The site on this SGNH hydrolase-type esterase domain-containing protein from Actinomycetes poses a problem of mixed chemistry. Acidic side chains, arginines, small hydrophobic patches and exposed loop backbone lie close together, and a binder must meet them all from one fold. The candidate is a helical minibinder of 71 residues. Every structure and every verdict on binding below comes from computation, and none from experiment.

Target sequence: MSAPRRIVFIGDSITDAGRDRGDAASLGDGYVSLLADELVAGGATVRNLGIAGNRVADLEARWGAELMPTAPELLTVYVGVNEMLRRHDSDDPTDTADYEAAYRRILDAVVAAHSPRLILMEPFFLPLDDEQQGWLIDLEEKRRVVVRLAEEYDAALVPLAALFAAAAEGRDAAELAPDGVHPTPEGSRLIAQAWRDAAGISDSR

Starting binder sequence: MFDFFYDLFYQFRKNPGGFSKETLAALREERERLSDIVDDPDLPPDERDYYEEAIGFLNRLIKLYERFRRR

Co-folded model of the target and the binder:
């Protein structure tokens, strides 16, 4: 397969990363921007469709109007941490079955229309106290959905939960994600490298 | 846009005992203010998304501090 020409990233605030939503070329200052130069040098266009706060239902609501017209050849989907956060900070839960069903519907739609290569990102969370440790029960359910869907849809999985847990071992998680969710520049570099590994793009130093 | 909150989370991780009562009071006031804003049914959806995310940060920070103080 030749290198994909239309590369699209969709997700939440970690993907949004402060992009100007009025500018189709805006990539924010997160992991998408770290990847952009090498992807563009390889001949691709890169679109960032991240929107802060989005859950999978929000992706579904804008799938037709925003995602489908981009006709992706390579699509990255990164969503799930906000489902956990809203359950615990706003009493607004998402059942894991509803998360899976919506995720499945958006994947089915884009496969039928454009047959892109898929990359699915595990959500991660680095708790700040014992109460937040308990939040991982809900997130782990959503993470397992992502793993199953990656297998079912022949998608590459980016295993961010294990990556961030390992990177935080023996050092302060604040250096990676101060609120446990939103990466620092170092955290973004880890996400970008994990994406390269999943995409089959090696660092050719 | 959310750098202020990231700094407060960083400070909580480093030294939760140094988190001042004045800062907590300011966070509670801001949460109230934002809650009033999102009660407006005419708020544009992208502004609503932004303010709801900020309320999420406030809720999490306030609850972290309250739990720490109880221990």
């Amino acid at each position: 397969m030749s290198a994909p020409r239309r590369i699209v990233f969709i997700g939440d605030s970690i993907t949004d990363a402060g992009r100007d939503r009025g500018d189709a070329a805006s990539l924010g200052d997160g992991y998408v921007s770290l990847l952009a130069d090498e992807l563009v040098a390889g001949g691709a266009t890169v679109r960032n469709l991240g929107i802060a706060g989005n859950r999978v239902a929000d992706l579904e609501a804008r799938w037709g109007a925003e995602l489908m017209p981009t006709a992706p050849e390579l699509l990255t989907v990164y969503v799930g941490v906000n489902e956990m956060l809203r359950r615990h900070d706003s009493d607004d839960p998402t059942d894991t079955a509803d998360y899976e069903a919506a995720y499945r519907r958006i994947l089915d739609a884009v496969v039928a229309a454009h047959s892109p290569r898929l990359i699915l990102m595990e959500p991660f969370f680095l708790p700040l106290d014992d109460e937040q440790q308990g939040w991982l029960i809900d997130l782990e359910e959503k993470r397992r959905v992502v793993v199953r869907l990656a297998e079912e849809y022949d998608a590459a999985l980016v295993p961010l939960a294990a990556l961030f847990a390992a990177a935080a071992e023996g050092r302060d998680a604040a250096e990676l994600a101060p609120d446990g969710v939103h990466p620092t520049p170092e955290g973004s570099r880890l996400i970008a490298q994990a994406w390269r590994d999943a995409a089959g793009i090696s660092d050719s130093r | 846009m959310f750098d202020f909150f990231y700094d407060l989370f960083y400070q909580f991780r480093k030294n939760p005992g140094g988190f001042s009562k004045e800062t907590l009071a300011a966070l509670r006031e801001e949460r109230e203010r934002l809650s009033d804003i999102v009660d407006d049914p005419d708020l544009p959806p992208d502004e609503r998304d932004y303010y709801e995310e900020a309320i999420g940060f406030l809720n999490r920070l306030i609850k972290l501090y309250e739990r720490f103080r109880r221990r």

## Trial 1: positions 9, 13, 53 and 67

Phe9Lys+Arg13Gly+Glu53Arg+Arg67Gln is predicted to be severely damaging, and the starting design stays. In its first helix, Phe9 rests on target Pro178 and Asp179, while Arg13 lies against Leu128, Ala173 and Ala174 and hydrogen bonds to the backbone of Leu126 and Pro178. In its third helix, Glu53 only grazes the target and Arg67 forms a salt bridge with target Asp129. The variant cannot be placed reliably, so no single substitution can be blamed.

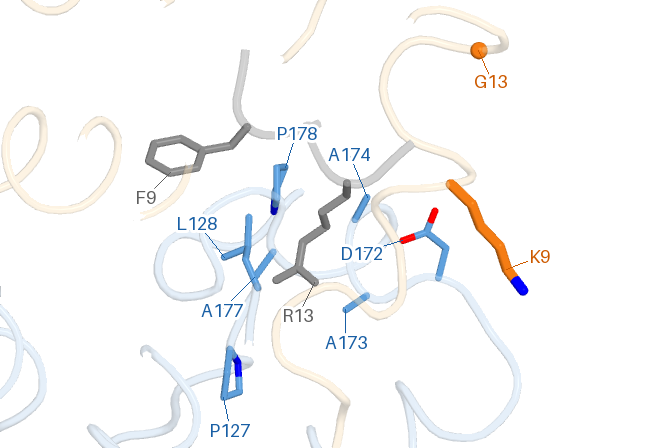
Arg13Gly and Phe9Lys laid onto the earlier pose near target Leu128, Ala174 and Pro178, with old side chains gray, new ones orange and target residues blue. The close-ups each come from a single predicted structure, whose polar contacts are dashed; the text goes by what most predictions agree on, which may be fewer bonds.

## Trial 2: position 60

With Arg60Phe alone, the modelled interface deteriorates sharply. Arg60, in the third helix, lies against target Leu85 and Trp135 and forms salt bridges with Asp89 and Asp179, despite the like charge of target Arg86 nearby. Phenylalanine yields no dependable pose. A ring could suit the hydrophobic neighbors, but it offers the carboxylates no countercharge, which may explain the loss.

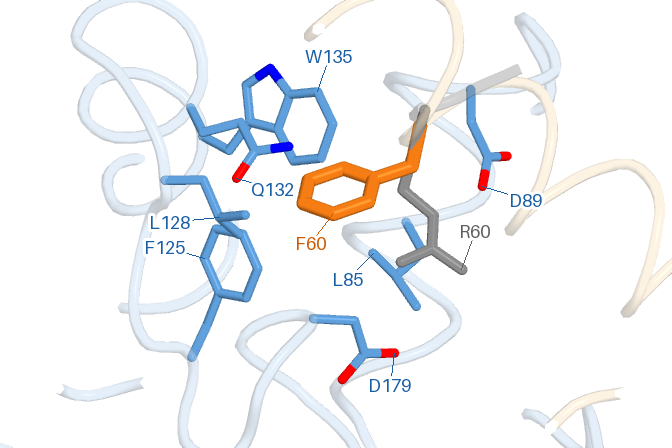
Arg60Phe laid onto the earlier pose among target Leu85, Asp89, Trp135 and Asp179.

## Trial 3: positions 57 and 64

Phe57Ala+Leu64Arg is predicted to be very harmful. In the third helix, Phe57 sits against target His182, and Leu64 against Leu128, Asp129 and Gln132. The variant binds in a different modelled pose, with Ala57 scarcely reaching the target and Arg64 pairing with target Asp172. The new salt bridge apparently cannot make up for the disrupted arrangement.

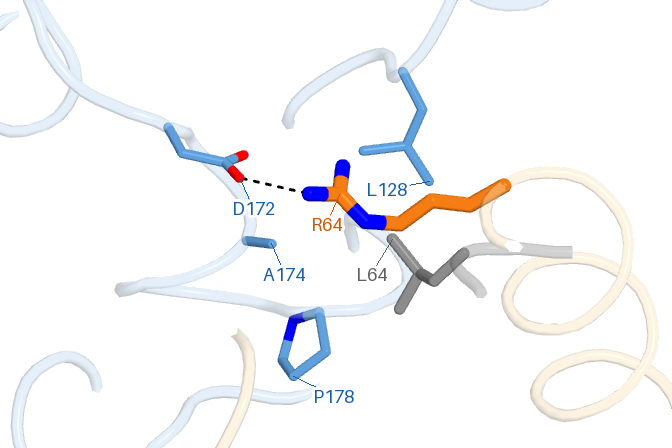
Leu64Arg near target Leu128, Asp172 and Ala174, with the old binder laid onto the new pose.

## Trial 4: position 49

Asp49Ser is predicted to be advantageous and gives the best design so far. Asp49, in the third helix, has no lasting contact. Serine fits against target Gly53 and hydrogen bonds to Asn54 and the backbone of Ala52, probably because a small hydroxyl, able to donate as well as accept, can approach this loop closely. Elsewhere, binder Arg13 exchanges its bond to target Leu126 for a salt bridge with Asp172, binder Asp46 pairs with target Arg21, and Phe9 reaches target Leu128.

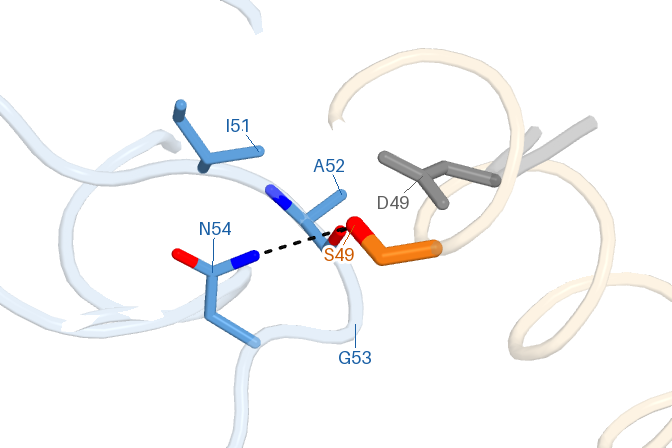
Asp49Ser beside target Ala52, Gly53 and Asn54.

## Trial 5: positions 57 and 67

The modelled interface improves with Phe57Met+Arg67Lys, and both are carried forward. Phe57, by now resting on target Asp179, gives way to a methionine that only brushes the surface. Lys67 keeps the arginine's salt bridge to target Asp129 and adds one to Glu131, which binder Lys63 also engages, while Leu64 loses touch with Asp129. Better charge pairing is a plausible cause, though neither substitution is tested alone.

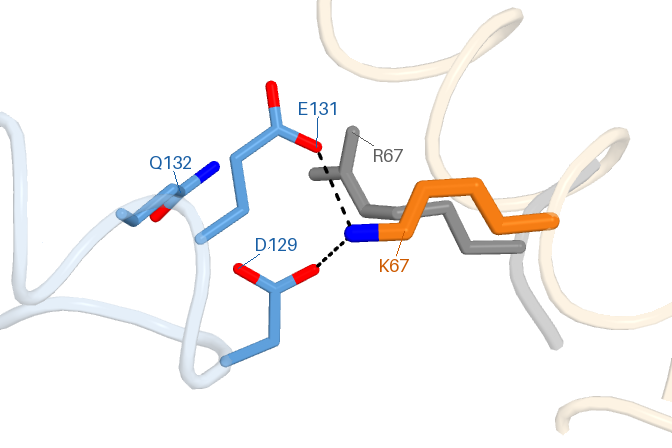
Arg67Lys beside target Asp129, Glu131 and Gln132.

## Trial 6: position 50

Tyr50Glu is predicted to be harmless but brings no clear gain, so it is not kept here. Both residues, in the third helix, touch target Ala52 and make a backbone-to-backbone hydrogen bond with it. Glutamate adds a salt bridge to target Arg21, while binder Ser49 loses its bond to the backbone of target Asn54. These effects may cancel.

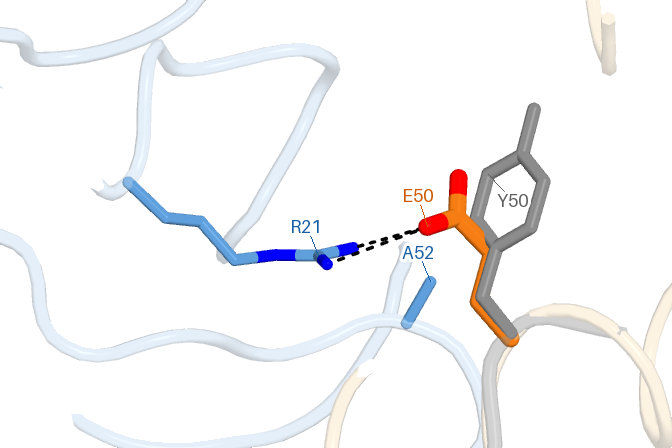
Tyr50Glu beside target Arg21 and Ala52.

## Trial 7: positions 53 and 60

Glu53Gln+Arg60Lys is predicted to be highly damaging. In the best design so far, binder Glu53 hydrogen bonds to target Ser13, His182 and the backbone of Gly53, while Arg60 bridges Asp89 and Asp179. The variant has no credible pose. Glutamine removes a charge, and lysine lacks arginine's broad, flat hydrogen-bonding group, so either seemingly mild change could be responsible.

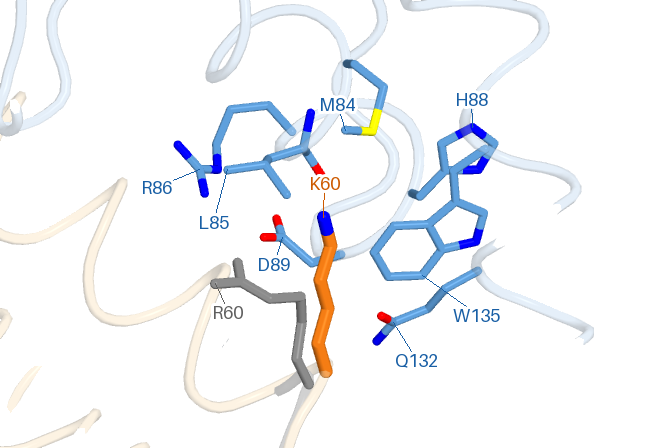
Arg60Lys laid onto the earlier pose near target Leu85, Arg86, Asp89 and Trp135.

## Trial 8: positions 2, 6, 30 and 50

Phe2Ile+Tyr6Thr+Glu30Leu+Tyr50Glu is predicted to be helpful, and this becomes the best design so far. In the first helix, Ile2 touches target His182 whereas Phe2 touched Ala52, and Thr6 keeps the tyrosine's contact with His182 while adding Pro178. Position 30, in the second helix, stays off the interface, and Glu50 again pairs with target Arg21.

Binder Tyr10 now reaches target Pro178 and Met57 settles on His182, although binder Asp3 nears the like charge of target Asp29. Smaller side chains may let the first helix seat better. Tyr50Glu was neutral alone, but the gain cannot be assigned to any one of the others.

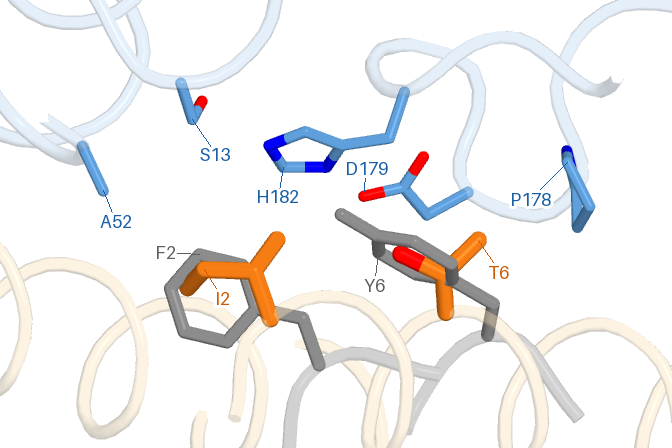
Tyr6Thr and Phe2Ile near target Ala52, Pro178 and His182.

## Trial 9: positions 13 and 53

Under Arg13Val+Glu53His, the modelled interface deteriorates badly and the pose changes. Binder Arg13 had paired with target Asp172 and bonded to the backbone of Pro178, whereas valine merely touches Pro178 and Thr184. His53 abandons the glutamate's partners, target Ser13, Gly53 and His182, for Arg86 and Asp92. The original polar contacts may be what holds the binder in register.

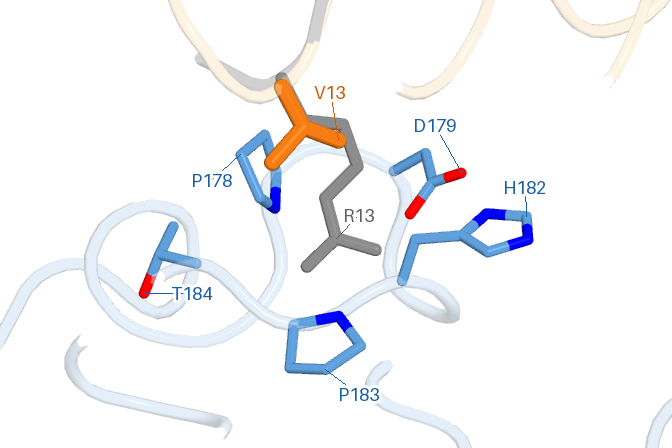
Arg13Val near target Pro178, His182 and Thr184, with the old binder laid onto the new pose.

## Trial 10: position 46

Asp46Ser is predicted to be tolerated, with no benefit, and is not adopted. In the third helix, serine keeps the aspartate's contact with target Ile51 but gives up the salt bridge to Arg21. Binder Ser49 also loses its bond to the backbone of target Asn54. The bridge seems dispensable, perhaps because binder Glu50 also pairs with Arg21.

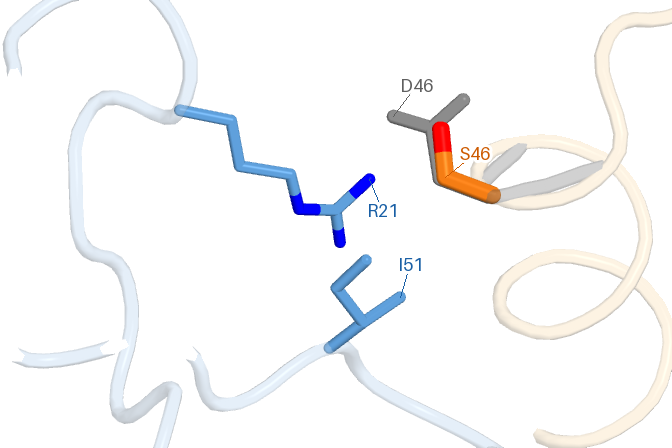
Asp46Ser beside target Arg21 and Ile51.

## Trial 11: positions 49 and 53

Ser49Leu+Glu53Asp is predicted to be very harmful. Leucine cannot make the serine's hydrogen bonds to the target loop at Ala52 and Asn54, and touches target Asp58 instead. Asp53 pairs with target Arg86 and loses the bonds to Ser13, Gly53 and His182, suggesting that reach matters as well as charge. Binder Arg13 also parts from target Asp172. The share of each substitution is unknown.

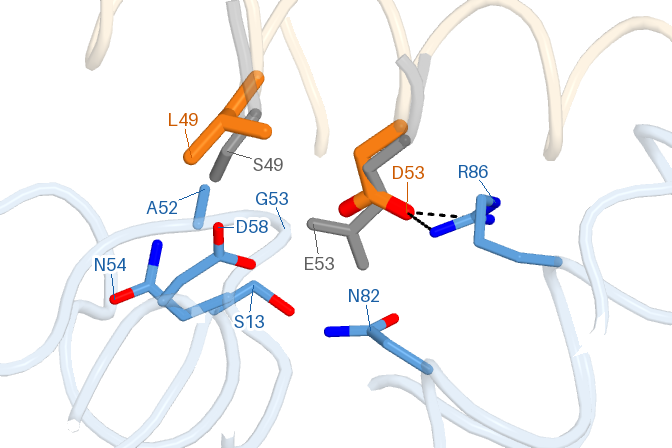
Glu53Asp and Ser49Leu near target Ser13, Asn54, Asp58 and Arg86.

## Trial 12: positions 13, 50, 52 and 56

The modelled interface deteriorates greatly with Arg13Met+Glu50Asp+Glu52Gln+Gly56Tyr. Met13 still covers target Leu128 and Ala174 but loses the arginine's polar links to Asp172 and Pro178. Asp50 keeps the bridge to target Arg21, yet loses Ala52 and approaches the like charge of Asp16. Further along the third helix, Gln52 gives up a faint contact with target Arg86, and Tyr56 leans on Arg86 and Asp89, which glycine hardly reached. The added packing does not appear to offset the lost polar contacts.

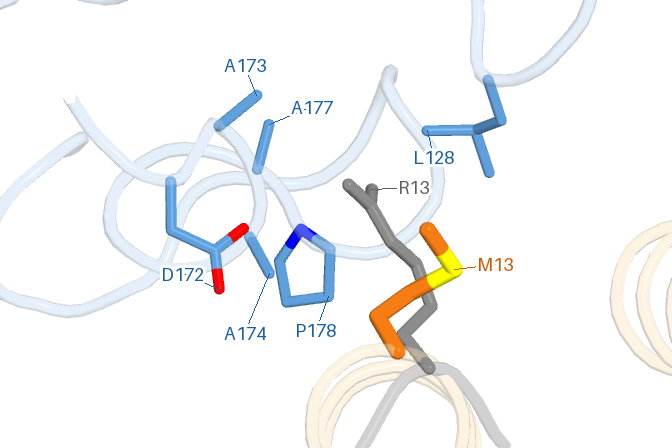
Arg13Met near target Leu128, Asp172, Ala174 and Pro178.

## Trial 13: positions 46 and 54

Asp46Pro+Ala54Met leaves the modelled interface about as good as before and is not carried forward. Pro46 retains contact with target Ile51 and drops the salt bridge to Arg21, as serine did. Binder position 54 makes no lasting contact with either side chain. Again, position 46 seems to need no charge.

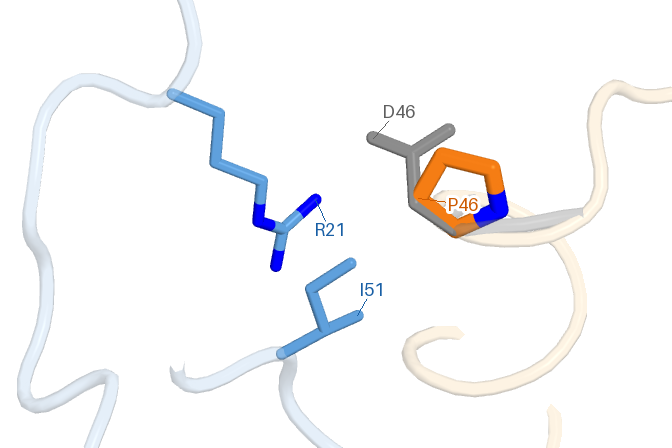
Asp46Pro beside target Arg21 and Ile51.

## Trial 14: positions 10 and 21

Tyr10Trp+Lys21Asp is predicted to be harmless, with no gain to keep. In the first helix, tryptophan lies on target Ala174 and Pro178 just as tyrosine does, so the larger ring finds no new partner. Binder position 21, in the second helix, stays clear of the target with either charge.

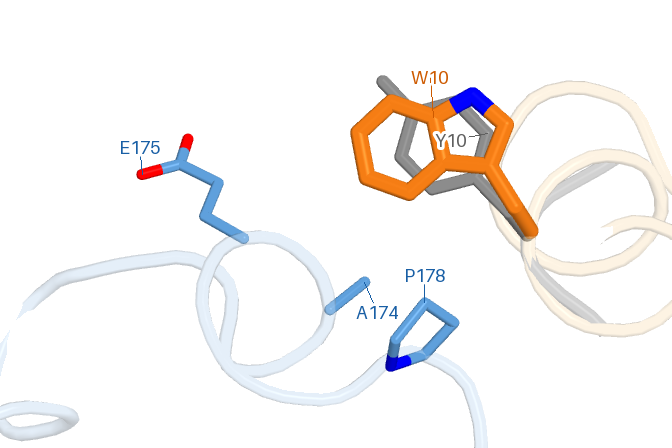
Tyr10Trp beside target Ala174, Glu175 and Pro178.

## Trial 15: positions 2, 3, 9 and 13

Ile2Ala+Asp3Glu+Phe9Leu+Arg13Lys is predicted to be damaging. Ala2 still touches target His182, and Glu3 escapes the like charge of target Asp29. However, Leu9 loses the ring's contact with target Pro178, as does binder Tyr10, and Lys13 only skims the surface, without the arginine's salt bridge or backbone bond. A loosened hold around Pro178 is a likely cause, though the substitutions are not separated.

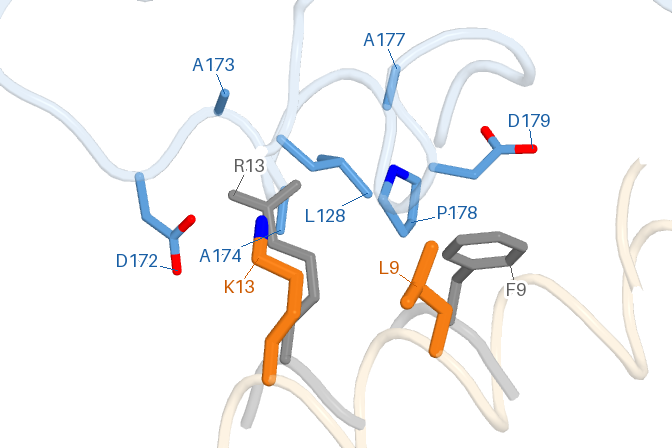
Arg13Lys and Phe9Leu near target Leu128, Asp172, Pro178 and Asp179.

## Trial 16: positions 50 and 67

With Glu50Lys+Lys67Pro, the modelled interface deteriorates. Lys50 keeps the contacts with target Ala52 but cannot pair with Arg21. Pro67 loses the salt bridges to target Asp129 and Glu131, and binder Leu64 leaves target Leu128. Proline may also distort the third helix. Since uncharged tyrosine served equally well at position 50, losing the Arg21 bridge is unlikely to be the whole explanation.

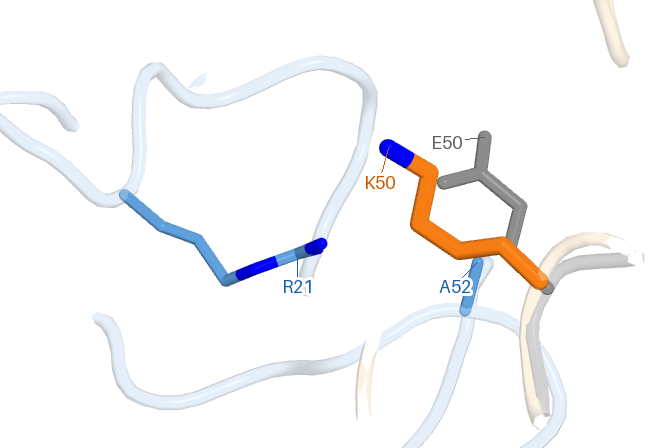
Glu50Lys beside target Arg21 and Ala52.

## Trial 17: positions 9, 50, 60 and 63

Phe9Leu+Glu50Tyr+Arg60Met+Lys63Phe is predicted to be severely harmful. No reliable pose emerges. The substitutions remove the ring that lay on target Leu128 and Pro178, along with the charges that paired Glu50 with target Arg21, Arg60 with Asp89 and Asp179, and Lys63 with Glu131. The result fits the earlier losses at position 60 but does not isolate it.

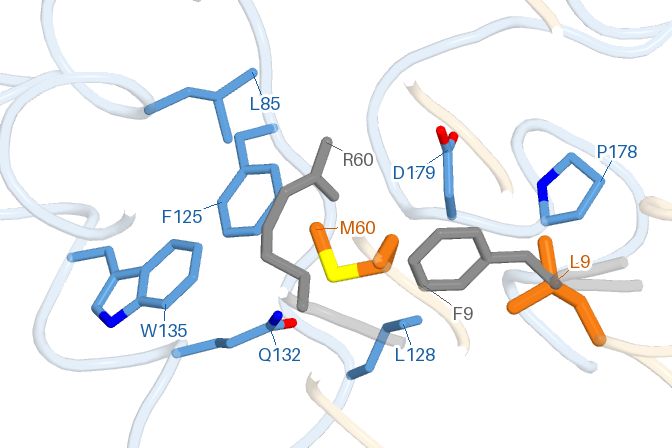
Arg60Met and Phe9Leu laid onto the earlier pose near target Leu85, Trp135, Pro178 and Asp179.

## The resulting design

The best design overall comes from trial 8 and carries Phe2Ile+Tyr6Thr+Glu30Leu+Asp49Ser+Tyr50Glu+Phe57Met+Arg67Lys. Its interface is modelled with confidence and predicted to be far better than the starting one.

Final binder sequence: MIDFFTDLFYQFRKNPGGFSKETLAALRELRERLSDIVDDPDLPPDERSEYEEAIGMLNRLIKLYEKFRRR

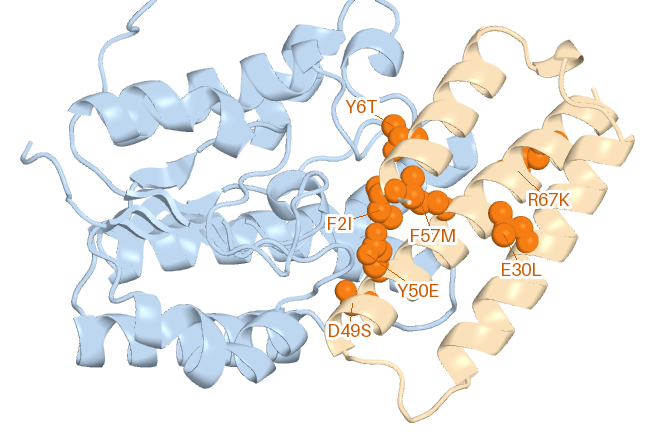
The whole final complex, with the target pale blue, the binder pale orange and side chains that differ from the start as orange spheres.

## What this target wants

The predictions favor a binder that meets the site with its first and third helices. The clearest evidence supports arginine at position 60, between target Asp89 and Asp179, and a small hydroxyl at 49, against the loop from Ala52 to Asn54. Combined substitutions also point to arginine at 13 for target Asp172 and the Pro178 backbone, glutamate at 53 for target Ser13 and His182, and lysines at 63 and 67 for the acidic patch at Asp129 and Glu131.

Around these, the favored design has aromatic rings at 9 and 10 on target Pro178, leucine at 64 on target Leu128, and isoleucine, threonine and methionine at 2, 6 and 57 around target His182. Position 46 is permissive, and 50 accepts tyrosine or glutamate.

The predictions argue against replacing Arg13, Glu53 or Arg60, even with close relatives, since every variant that does so fares worse. Variants with leucine at 49, arginine at 64 or proline at 67 are also disfavored, though each carries another substitution. An extra salt bridge is no assurance of a predicted gain, especially when existing hydrogen bonds are lost along the way.